# Substitutions in a helical minibinder against gamma-glutamylcyclotransferase

We began with an 81-residue minibinder that laid two helices against a gamma-glutamylcyclotransferase from Alphaproteobacteria. Every structure and binding effect here was predicted by computer, and none was measured.

The target sequence: MSGAEQFLFACGSFQKEAVQERVFGHRLSGKPDALVGYRREPFVQPSTDASERVDGMVFRVTDADLAAADAYEPPNYRRSVVKTASGVLAWVYLRQI

The starting design: MTEEEYKELEKLLEKAEKIDKEFKKLVRIAIAKYKKGELSKDFLNKVFDAQMALQNVIDDMLETPDDYRKRKREEGEGGNN

Computed backbone of the complex, before any changes:
């Protein structure tokens, strides 16, 4: 299991400290960021309007944190790497079906 | 929130988390059946909506006592000094 530092973009549940404590066992360290060219509704997805954006947070995470997040997310979601507005390569959970 | 109310909420949260774990298994089964043509997309979407609603309930249960939990941790830490 790799211990390499990675990043997670969240605009929902994982922004909540109570959720972080329960799912990861600790609070996450994060900064405001965004996904440009994405829309939030009905679920986070690429938009045909390049000016649309989804605001959220980028959190520093470990592989163990990502494994816990994988277990928490609904089974129809998968994580993909996306470049955020600030230029960070971060994992994002996106609905697949 | 009283101590008793907190304890009751934690018991309910534990039950909800067990239900959530089992429901995720059902979601995986529903996805597999859909891919085999054995389940409609409309029904699969209802299964997804139910999973998301359950997750929202759990998130709310986690946040409801958050202020209470923070105060108790702070009281415990201060009491040691």
């Amino acid at each position: 299991m790799s211990g390499a530092e990675q990043f997670l973009f969240a605009c929902g549940s994982f922004q909540k400290e109570a959720v972080q404590e329960r799912v990861f066992g600790h609070r996450l360290s994060g900064k405001p960021d965004a996904l440009v060219g994405y829309r939030r509704e009905p679920f986070v997805q690429p938009s045909t309007d390049a000016s649309e954006r989804v605001d959220g947070m980028v959190f520093r995470v470990t592989d163990a944190d990502l494994a816990a997040a994988d277990a928490y997310e609904p089974p129809n979601y998968r994580r993909s790497v996306v470049k955020t507005a600030s230029g960070v390569l971060a994992w994002v959970y996106l609905r697949q079906i | 929130m009283t101590e008793e109310e907190y304890k009751e909420l934690e018991k309910l949260l534990e039950k909800a988390e067990k239900i959530d774990k089992e429901f995720k298994k059902l979601v995986r089964i529903a996805i597999a059946k859909y891919k085999k043509g054995e389940l409609s997309k409309d029904f699969l979407n209802k299964v997804f909506d139910a999973q998301m609603a359950l997750q929202n309930v759990i998130d709310d249960m986690l946040e409801t006592p958050d202020d209470y939990r923070k105060r108790k941790r702070e009281e415990g830490e201060g009491g040691n000094n």

The binder's first helix reached target R22 through E10, L13 and E17, then ran past the target loop containing P74 and P75. Its second helix stretched from target R95 and I97, past Y72, to the region around K16, A18 and V19. We built each variant on the running best, which at first was this design.

## L62->I

Binder L62, in the second helix, rested against target V19 and R22. When we introduced L62->I, we saw tighter predicted binding, and the variant became the running best. Isoleucine kept both neighbours and added target A18. Its branch lies closer to the backbone, which probably suited this small hydrophobic patch.

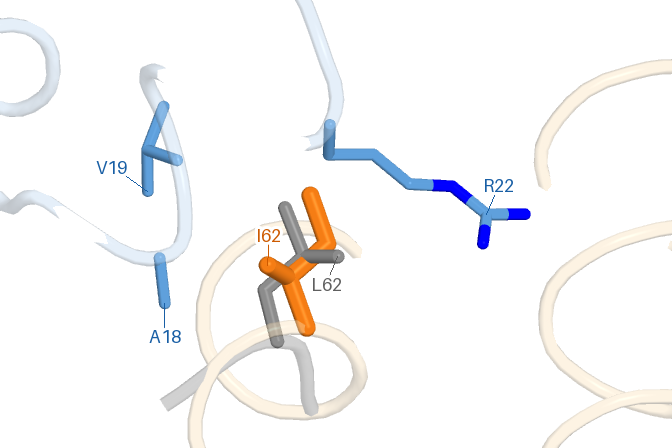
L62->I beside target A18, V19 and R22, with the old side chain gray, the new one orange and target residues blue, as in all the close-ups. Only one of the repeated predictions is pictured each time, with dashes for its possible hydrogen bonds; the discussion ignores those that don't recur across predictions.

## E10->F + R28->Q + N45->S + F48->A

Binder E10 formed a salt bridge with target R22, R28 lay against P75, N45 hydrogen-bonded to R95, and F48 covered N76 and I97. Following these substitutions, predicted binding was greatly reduced, and we dropped them.

Q28 and S45 preserved their contacts, but F10 only grazed R22, and A48 only grazed N76. Binder Y34 and L44 met target I97 as I31 left it. Losing the large ring at 48 may have been costly, though we could not separate it from the other changes.

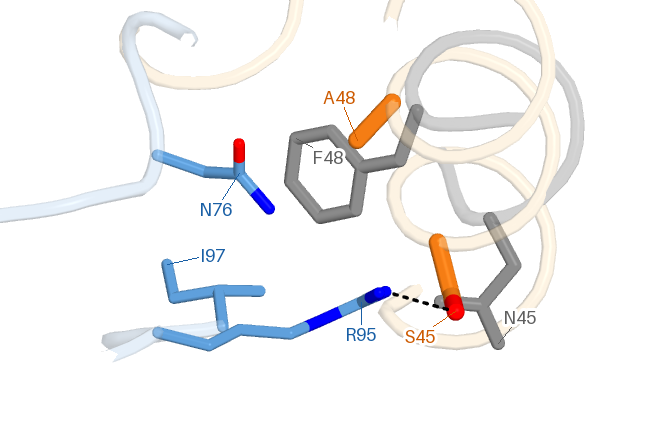
F48->A and N45->S with target N76, R95 and I97.

## D66->Y

Binder D66, far along the second helix, touched target A18. D66->Y was expected to leave binding about as it was, so the running best stayed. Tyrosine hydrogen-bonded to target E17 and spread across E17, A18 and E21. Here, then, a broader contact brought no evident benefit.

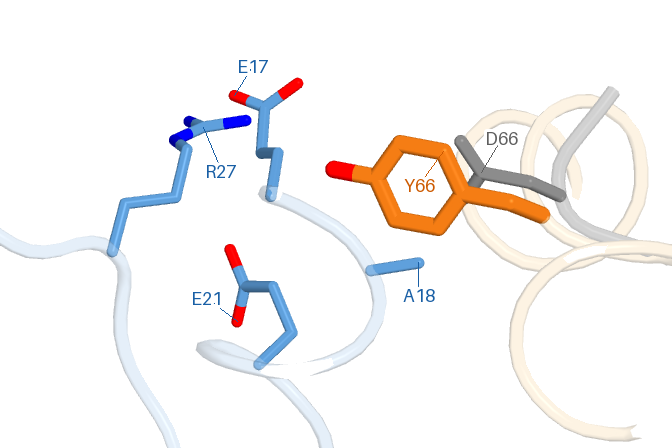
D66->Y with target E17, A18, E21 and R27.

## Q51->R

Binder Q51, in the second helix, leaned on target P74. The prediction flagged Q51->R for a large affinity loss, and we set it aside. The variant could not be placed reliably on the target, leaving no contacts to interpret. A long, charged side chain may have been hard to accommodate beside the proline loop.

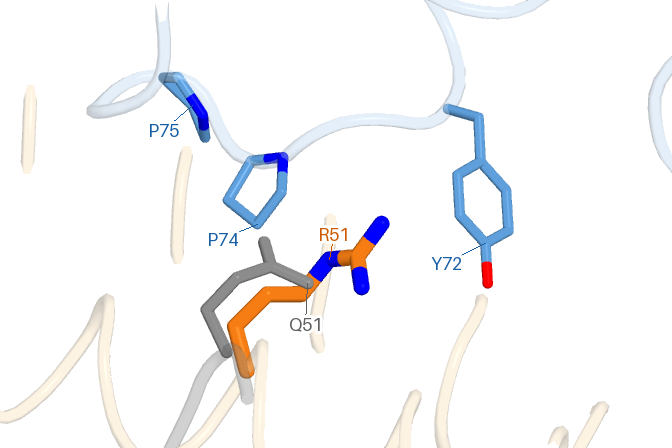
Q51->R with target Y72, P74 and P75.

## K24->Y

Binder K24, in the first helix, hydrogen-bonded to the backbone of target Y72 and lay against P75. With K24->Y, we saw much looser predicted binding and kept the lysine.

Tyrosine retained the hydrogen bond and contacted target E73, P74 and P75. However, binder I31 lost P75, and Q55 lost its own bond to the Y72 backbone. The ring may have displaced its neighbours from the loop, despite new contacts from binder V27 and F48.

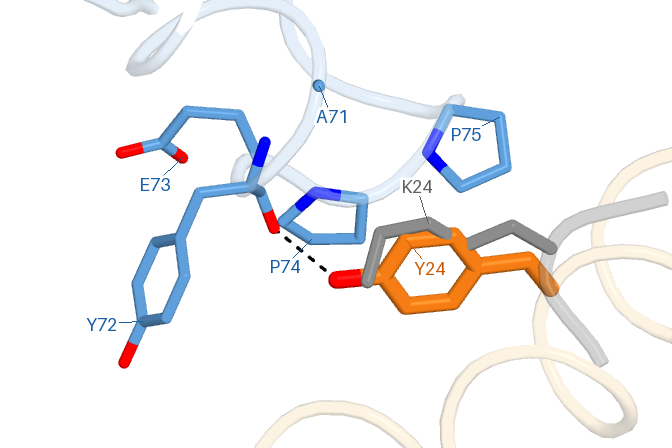
K24->Y with target A71, Y72, E73, P74 and P75.

## V27->L + R28->K + M52->R + Q55->K

Binder V27 and R28 both touched target P75, M52 touched P74 and Y77, and Q55 sat against Y72, hydrogen-bonding to its backbone. Following these substitutions, modelled binding was reduced, and the running best stood.

L27 and K28 still met P75, while K55 exchanged the hydrogen bond for a salt bridge with target E73. R52 gave up methionine's contacts, bonded to the backbone of target P42 and approached R95. Repulsion between those arginines was a plausible, untested cause.

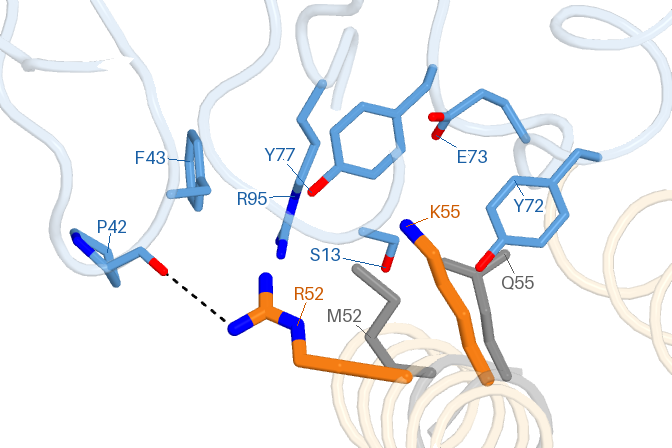
Q55->K and M52->R with target S13, P42, F43, Y72, E73, Y77 and R95.

## Q55->M

Next came a single substitution at binder Q55, with its contact and backbone hydrogen bond to target Y72. Q55->M was expected to improve binding, and we carried it forward. Methionine lost the hydrogen bond but lay along target Y72, E73 and P74. A long, flexible chain covering the tyrosine and proline was apparently worth more than that bond.

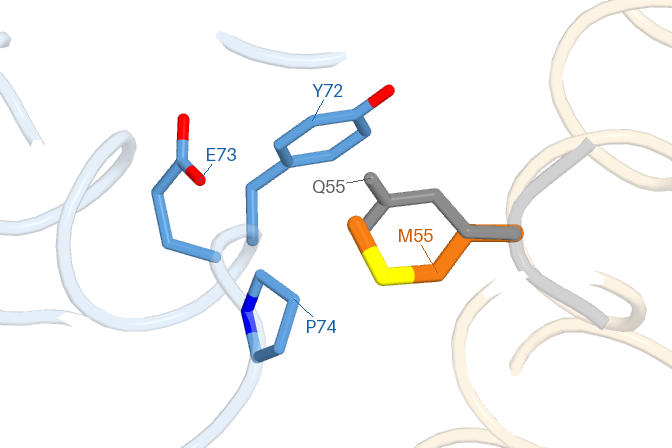
Q55->M with target Y72, E73 and P74.

## M55->E

Binder M55 now spanned target Y72, E73 and P74. M55->E drew a flag for a possible affinity loss, so methionine stayed. Glutamate made only glancing contact with Y72. Its negative charge was probably unwelcome near target E73, and it offered less hydrophobic surface.

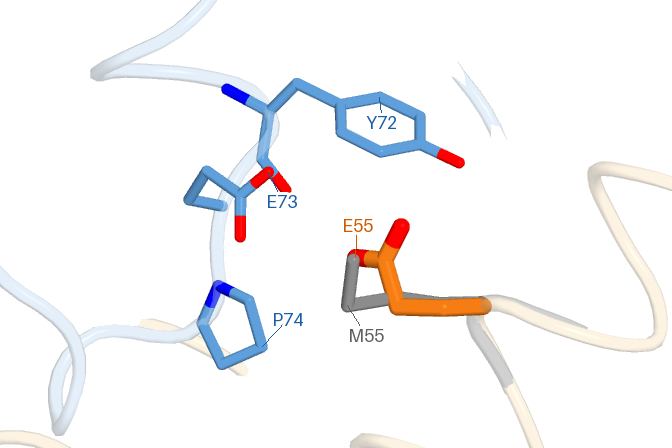
M55->E with target Y72, E73 and P74.

## Q51->N + D59->E + P65->L + D66->Y

In the second helix, Q51 touched target P74, D59 hydrogen-bonded to S13 and Y72, P65 had no lasting target contact, and D66 touched A18. When we introduced all four substitutions, predicted binding tightened, and they entered the running best together.

E59 kept both hydrogen bonds, added a salt bridge with target K16 and nestled against V19 and Y72. Y66 again bonded to target E17 and covered A18 and E21. N51 merely brushed the prolines, L65 stayed clear of the target, and binder K24 lost its backbone bond to Y72. Glutamate's longer reach may have helped, as might removing a proline from a helix, but neither was isolated.

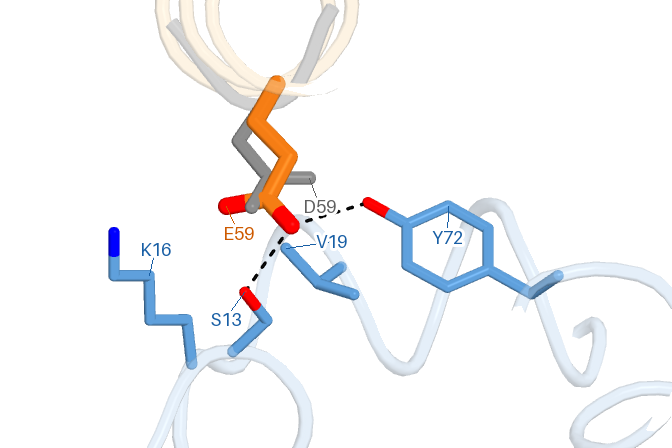
D59->E with target S13, K16, V19 and Y72.

## Y66->D

Binder Y66 lay across target E17, A18 and E21, hydrogen-bonding to E17. Following Y66->D, predicted binding fell sharply, and we retained tyrosine. No dependable bound arrangement emerged.

Aspartate beside two target glutamates could be repelled, yet remember that aspartate and tyrosine had fared alike earlier. The importance of this position therefore seemed to depend on the accompanying changes at 51, 59 and 65.

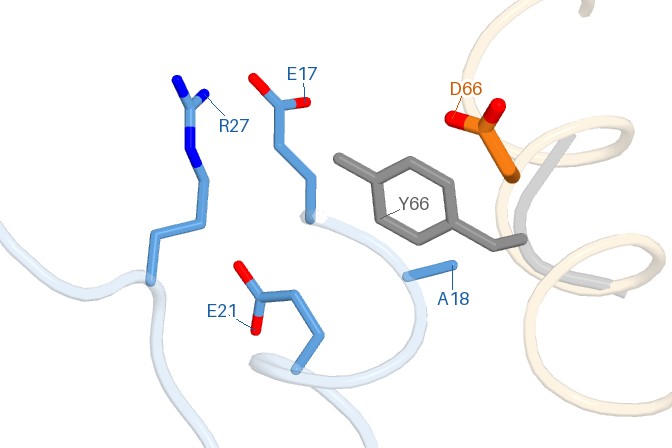
Y66->D, laid onto the earlier design's pose, with target E17, A18, E21 and R27.

## E14->K

Binder E14, in the first helix, only skimmed target R22. E14->K was expected to leave binding essentially as it was, and we did not adopt it. Lysine skimmed R22 too, so the position was probably too peripheral for a charge reversal to matter.

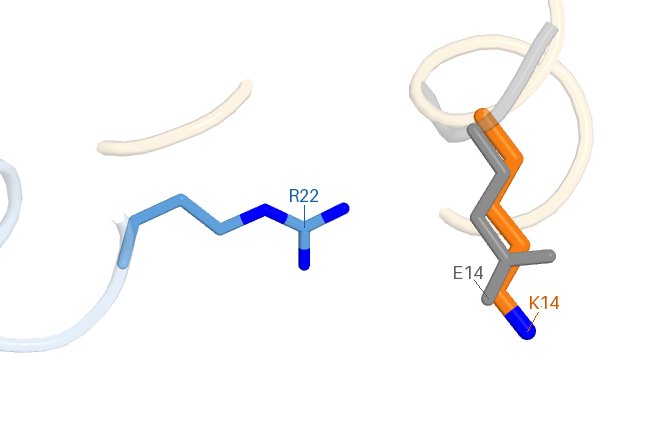
E14->K with target R22.

## E17->W

The binder's own E17 formed a salt bridge with target R22. The prediction flagged E17->W as making little difference to affinity, and glutamate stayed. Tryptophan settled against target R22, V23 and Y72. Those contacts may have offset the lost bridge, or the bridge may have contributed little.

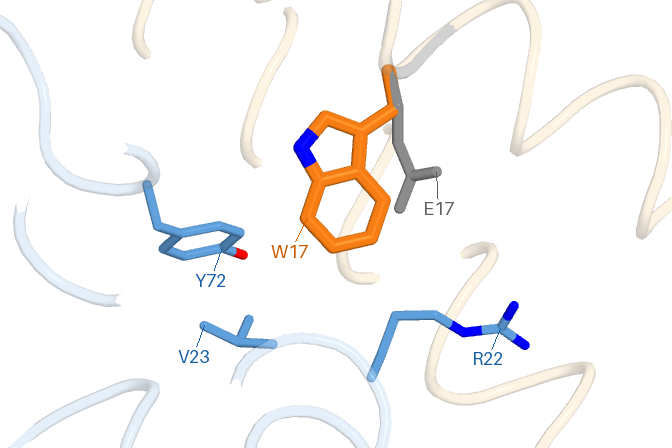
Binder E17->W with target R22, V23 and Y72.

## E10->N + L44->Y + F48->Y + Y66->L

Binder E10 paired with target R22, L44 brushed I97, F48 covered N76 and I97, and Y66 spanned E17, A18 and E21. With all four replaced, we saw far looser predicted binding and discarded the variant.

N10 hydrogen-bonded to R22. Y44 bonded to N76 and met I97, while Y48 shifted from I97 toward R95. L66 lost both the hydrogen bond to target E17 and the contact with E21. The changes at 48 and 66 were reasonable suspects, but neither was tested alone.

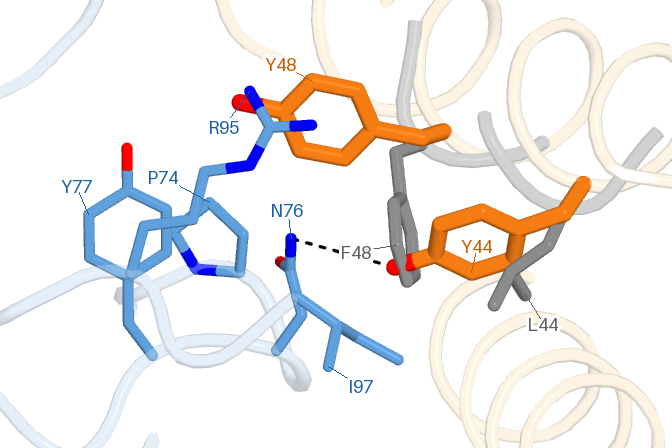
F48->Y and L44->Y with target P74, N76, Y77, R95 and I97.

## E17->Q

We returned to binder E17 and its salt bridge with target R22. Following E17->Q, modelled binding was practically unaltered, as was our choice of running best. Glutamine hydrogen-bonded to R22 instead. Together with the tryptophan result, this suggested that the charge here was dispensable.

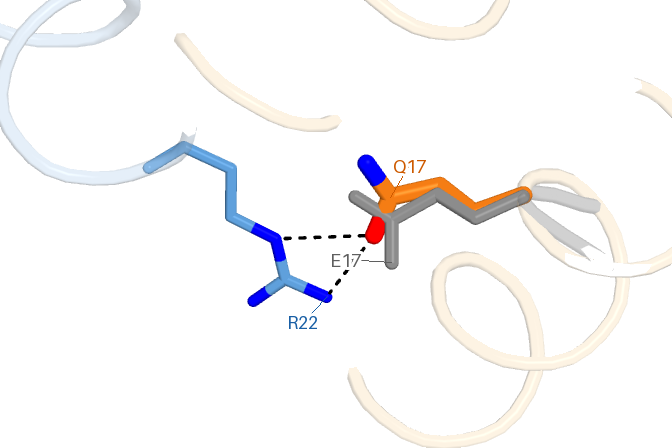
Binder E17->Q with target R22.

## R28->M

Binder R28, in the first helix, rested on target P75. R28->M was expected to leave binding much the same, and we kept arginine. Methionine rested on P75 too, suggesting that the contact relied on the side chain's nonpolar stem more than its charged tip.

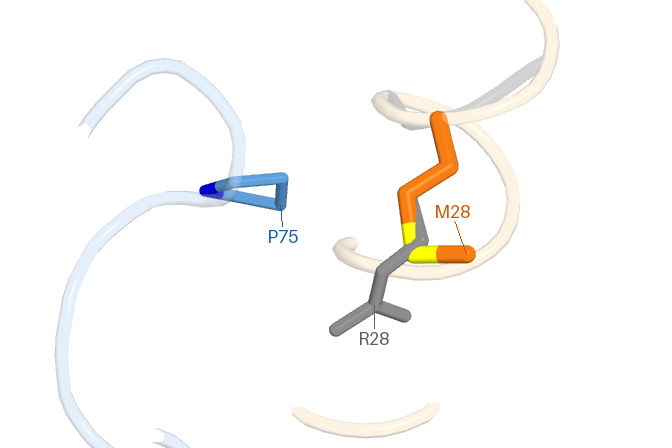
R28->M with target P75.

## L13->Q + E14->L + R28->L + M55->L

Binder L13 lay against target R22, E14 grazed it, R28 touched P75, and M55 covered Y72 and P74. This set was flagged for a large predicted affinity loss and was not kept.

The model found no trustworthy placement, so contacts could not explain the result. Positions 14 and 28 had tolerated other substitutions, which cast some suspicion on the polar residue at 13 or the branched one at 55.

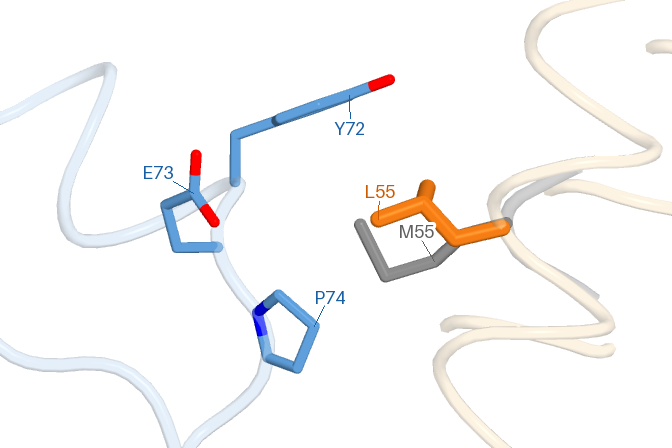
M55->L with target Y72, E73 and P74.

## M55->K

Binder M55 still covered target Y72 and P74. When we introduced M55->K, predicted binding held about steady, and methionine remained in the running best.

Lysine kept both contacts and formed a salt bridge with target E73, while binder K24 gained bonds to the backbone of A71 and Y72. Like methionine, lysine offers a long, unbranched chain, and its charge probably suited E73 better than glutamate's had.

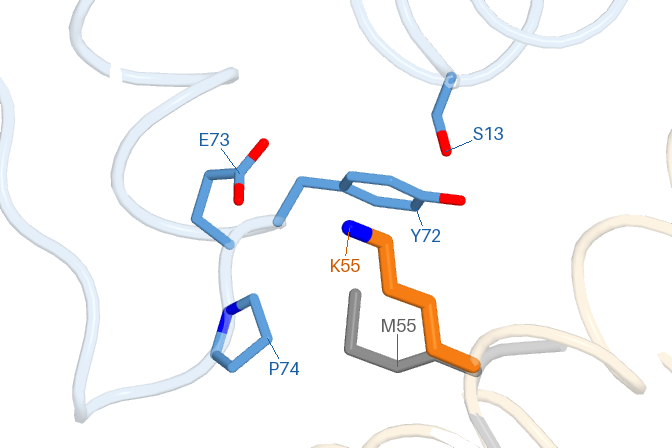
M55->K with target S13, Y72, E73 and P74.

## E10->W

Binder E10 made the other salt bridge with target R22. Following E10->W, computed binding was essentially unaltered, and we left glutamate in place. Tryptophan scarcely reached R22. Binder L13 lost that arginine, while Y66 moved from target E17 toward it. This edge of the interface appeared able to rearrange at little cost.

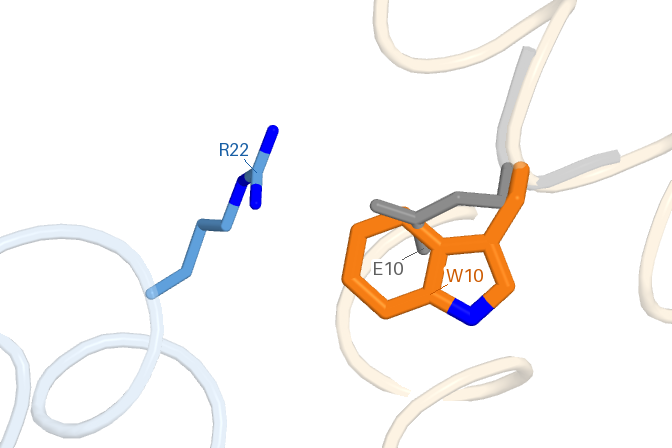
E10->W with target R22.

## E59->K

Binder E59 hydrogen-bonded to target S13 and Y72, paired with K16 and touched V19. E59->K was expected to weaken binding severely, and we rejected it. No convincing complex was predicted. Lysine could not accept those hydrogen bonds and would face another positive charge in K16, which likely explained the loss.

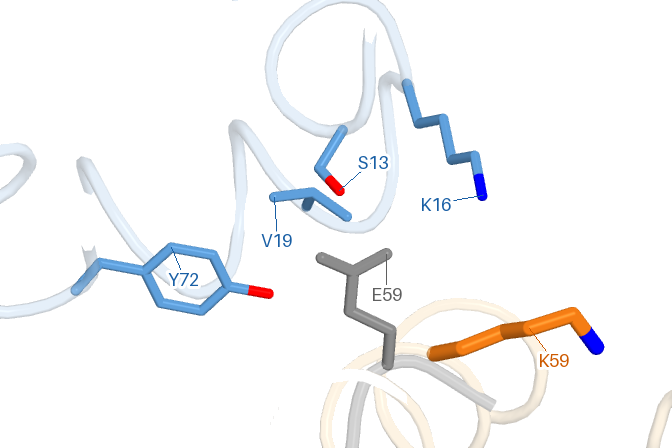
E59->K, laid onto the earlier design's pose, with target S13, K16, V19 and Y72.

## The overall best design

The overall best carried Q51->N + Q55->M + D59->E + L62->I + P65->L + D66->Y, all in the second helix. Its interface was modelled with confidence, and its predicted binding was far better than that of the start.

Its sequence: MTEEEYKELEKLLEKAEKIDKEFKKLVRIAIAKYKKGELSKDFLNKVFDANMALMNVIEDMIETLYDYRKRKREEGEGGNN

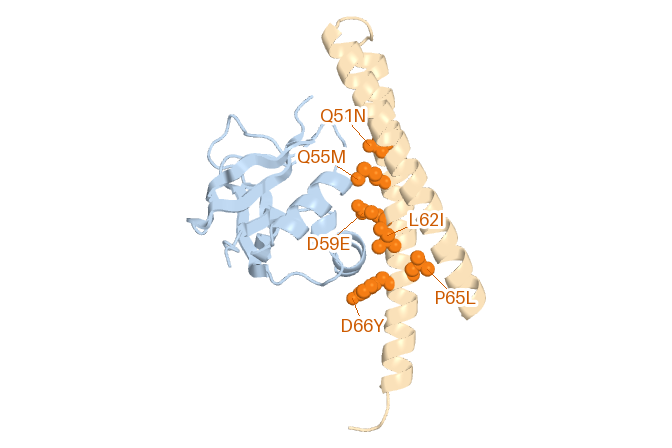
The whole final complex, with the target pale blue, the binder pale orange and the side chains that differ from the start as orange spheres.

## What this target wants from a binder

The predictions favored an interface centred on the second helix. At binder position 59, they favored an acidic residue bonding to target S13 and Y72, with glutamate also reaching K16. At 55, a long, unbranched methionine or lysine suited target Y72 and P74. Isoleucine at 62 suited the patch around target A18, and tyrosine at 66, over target E17, A18 and E21, mattered in the later design.

Around target P75, N76 and I97, the best design kept K24, V27, I31 and F48, although only K24 was tested alone. Binder positions 10, 14, 17 and 28 tolerated single substitutions without predicted gain.

The predictions argued against lysine at 59, glutamate at 55, arginine at 51, tyrosine at 24 and, in the final setting, aspartate at 66. Overall, they favored matching the local charge and fitting closely around the target's Y72 and proline loop, while extra contacts alone did not reliably help.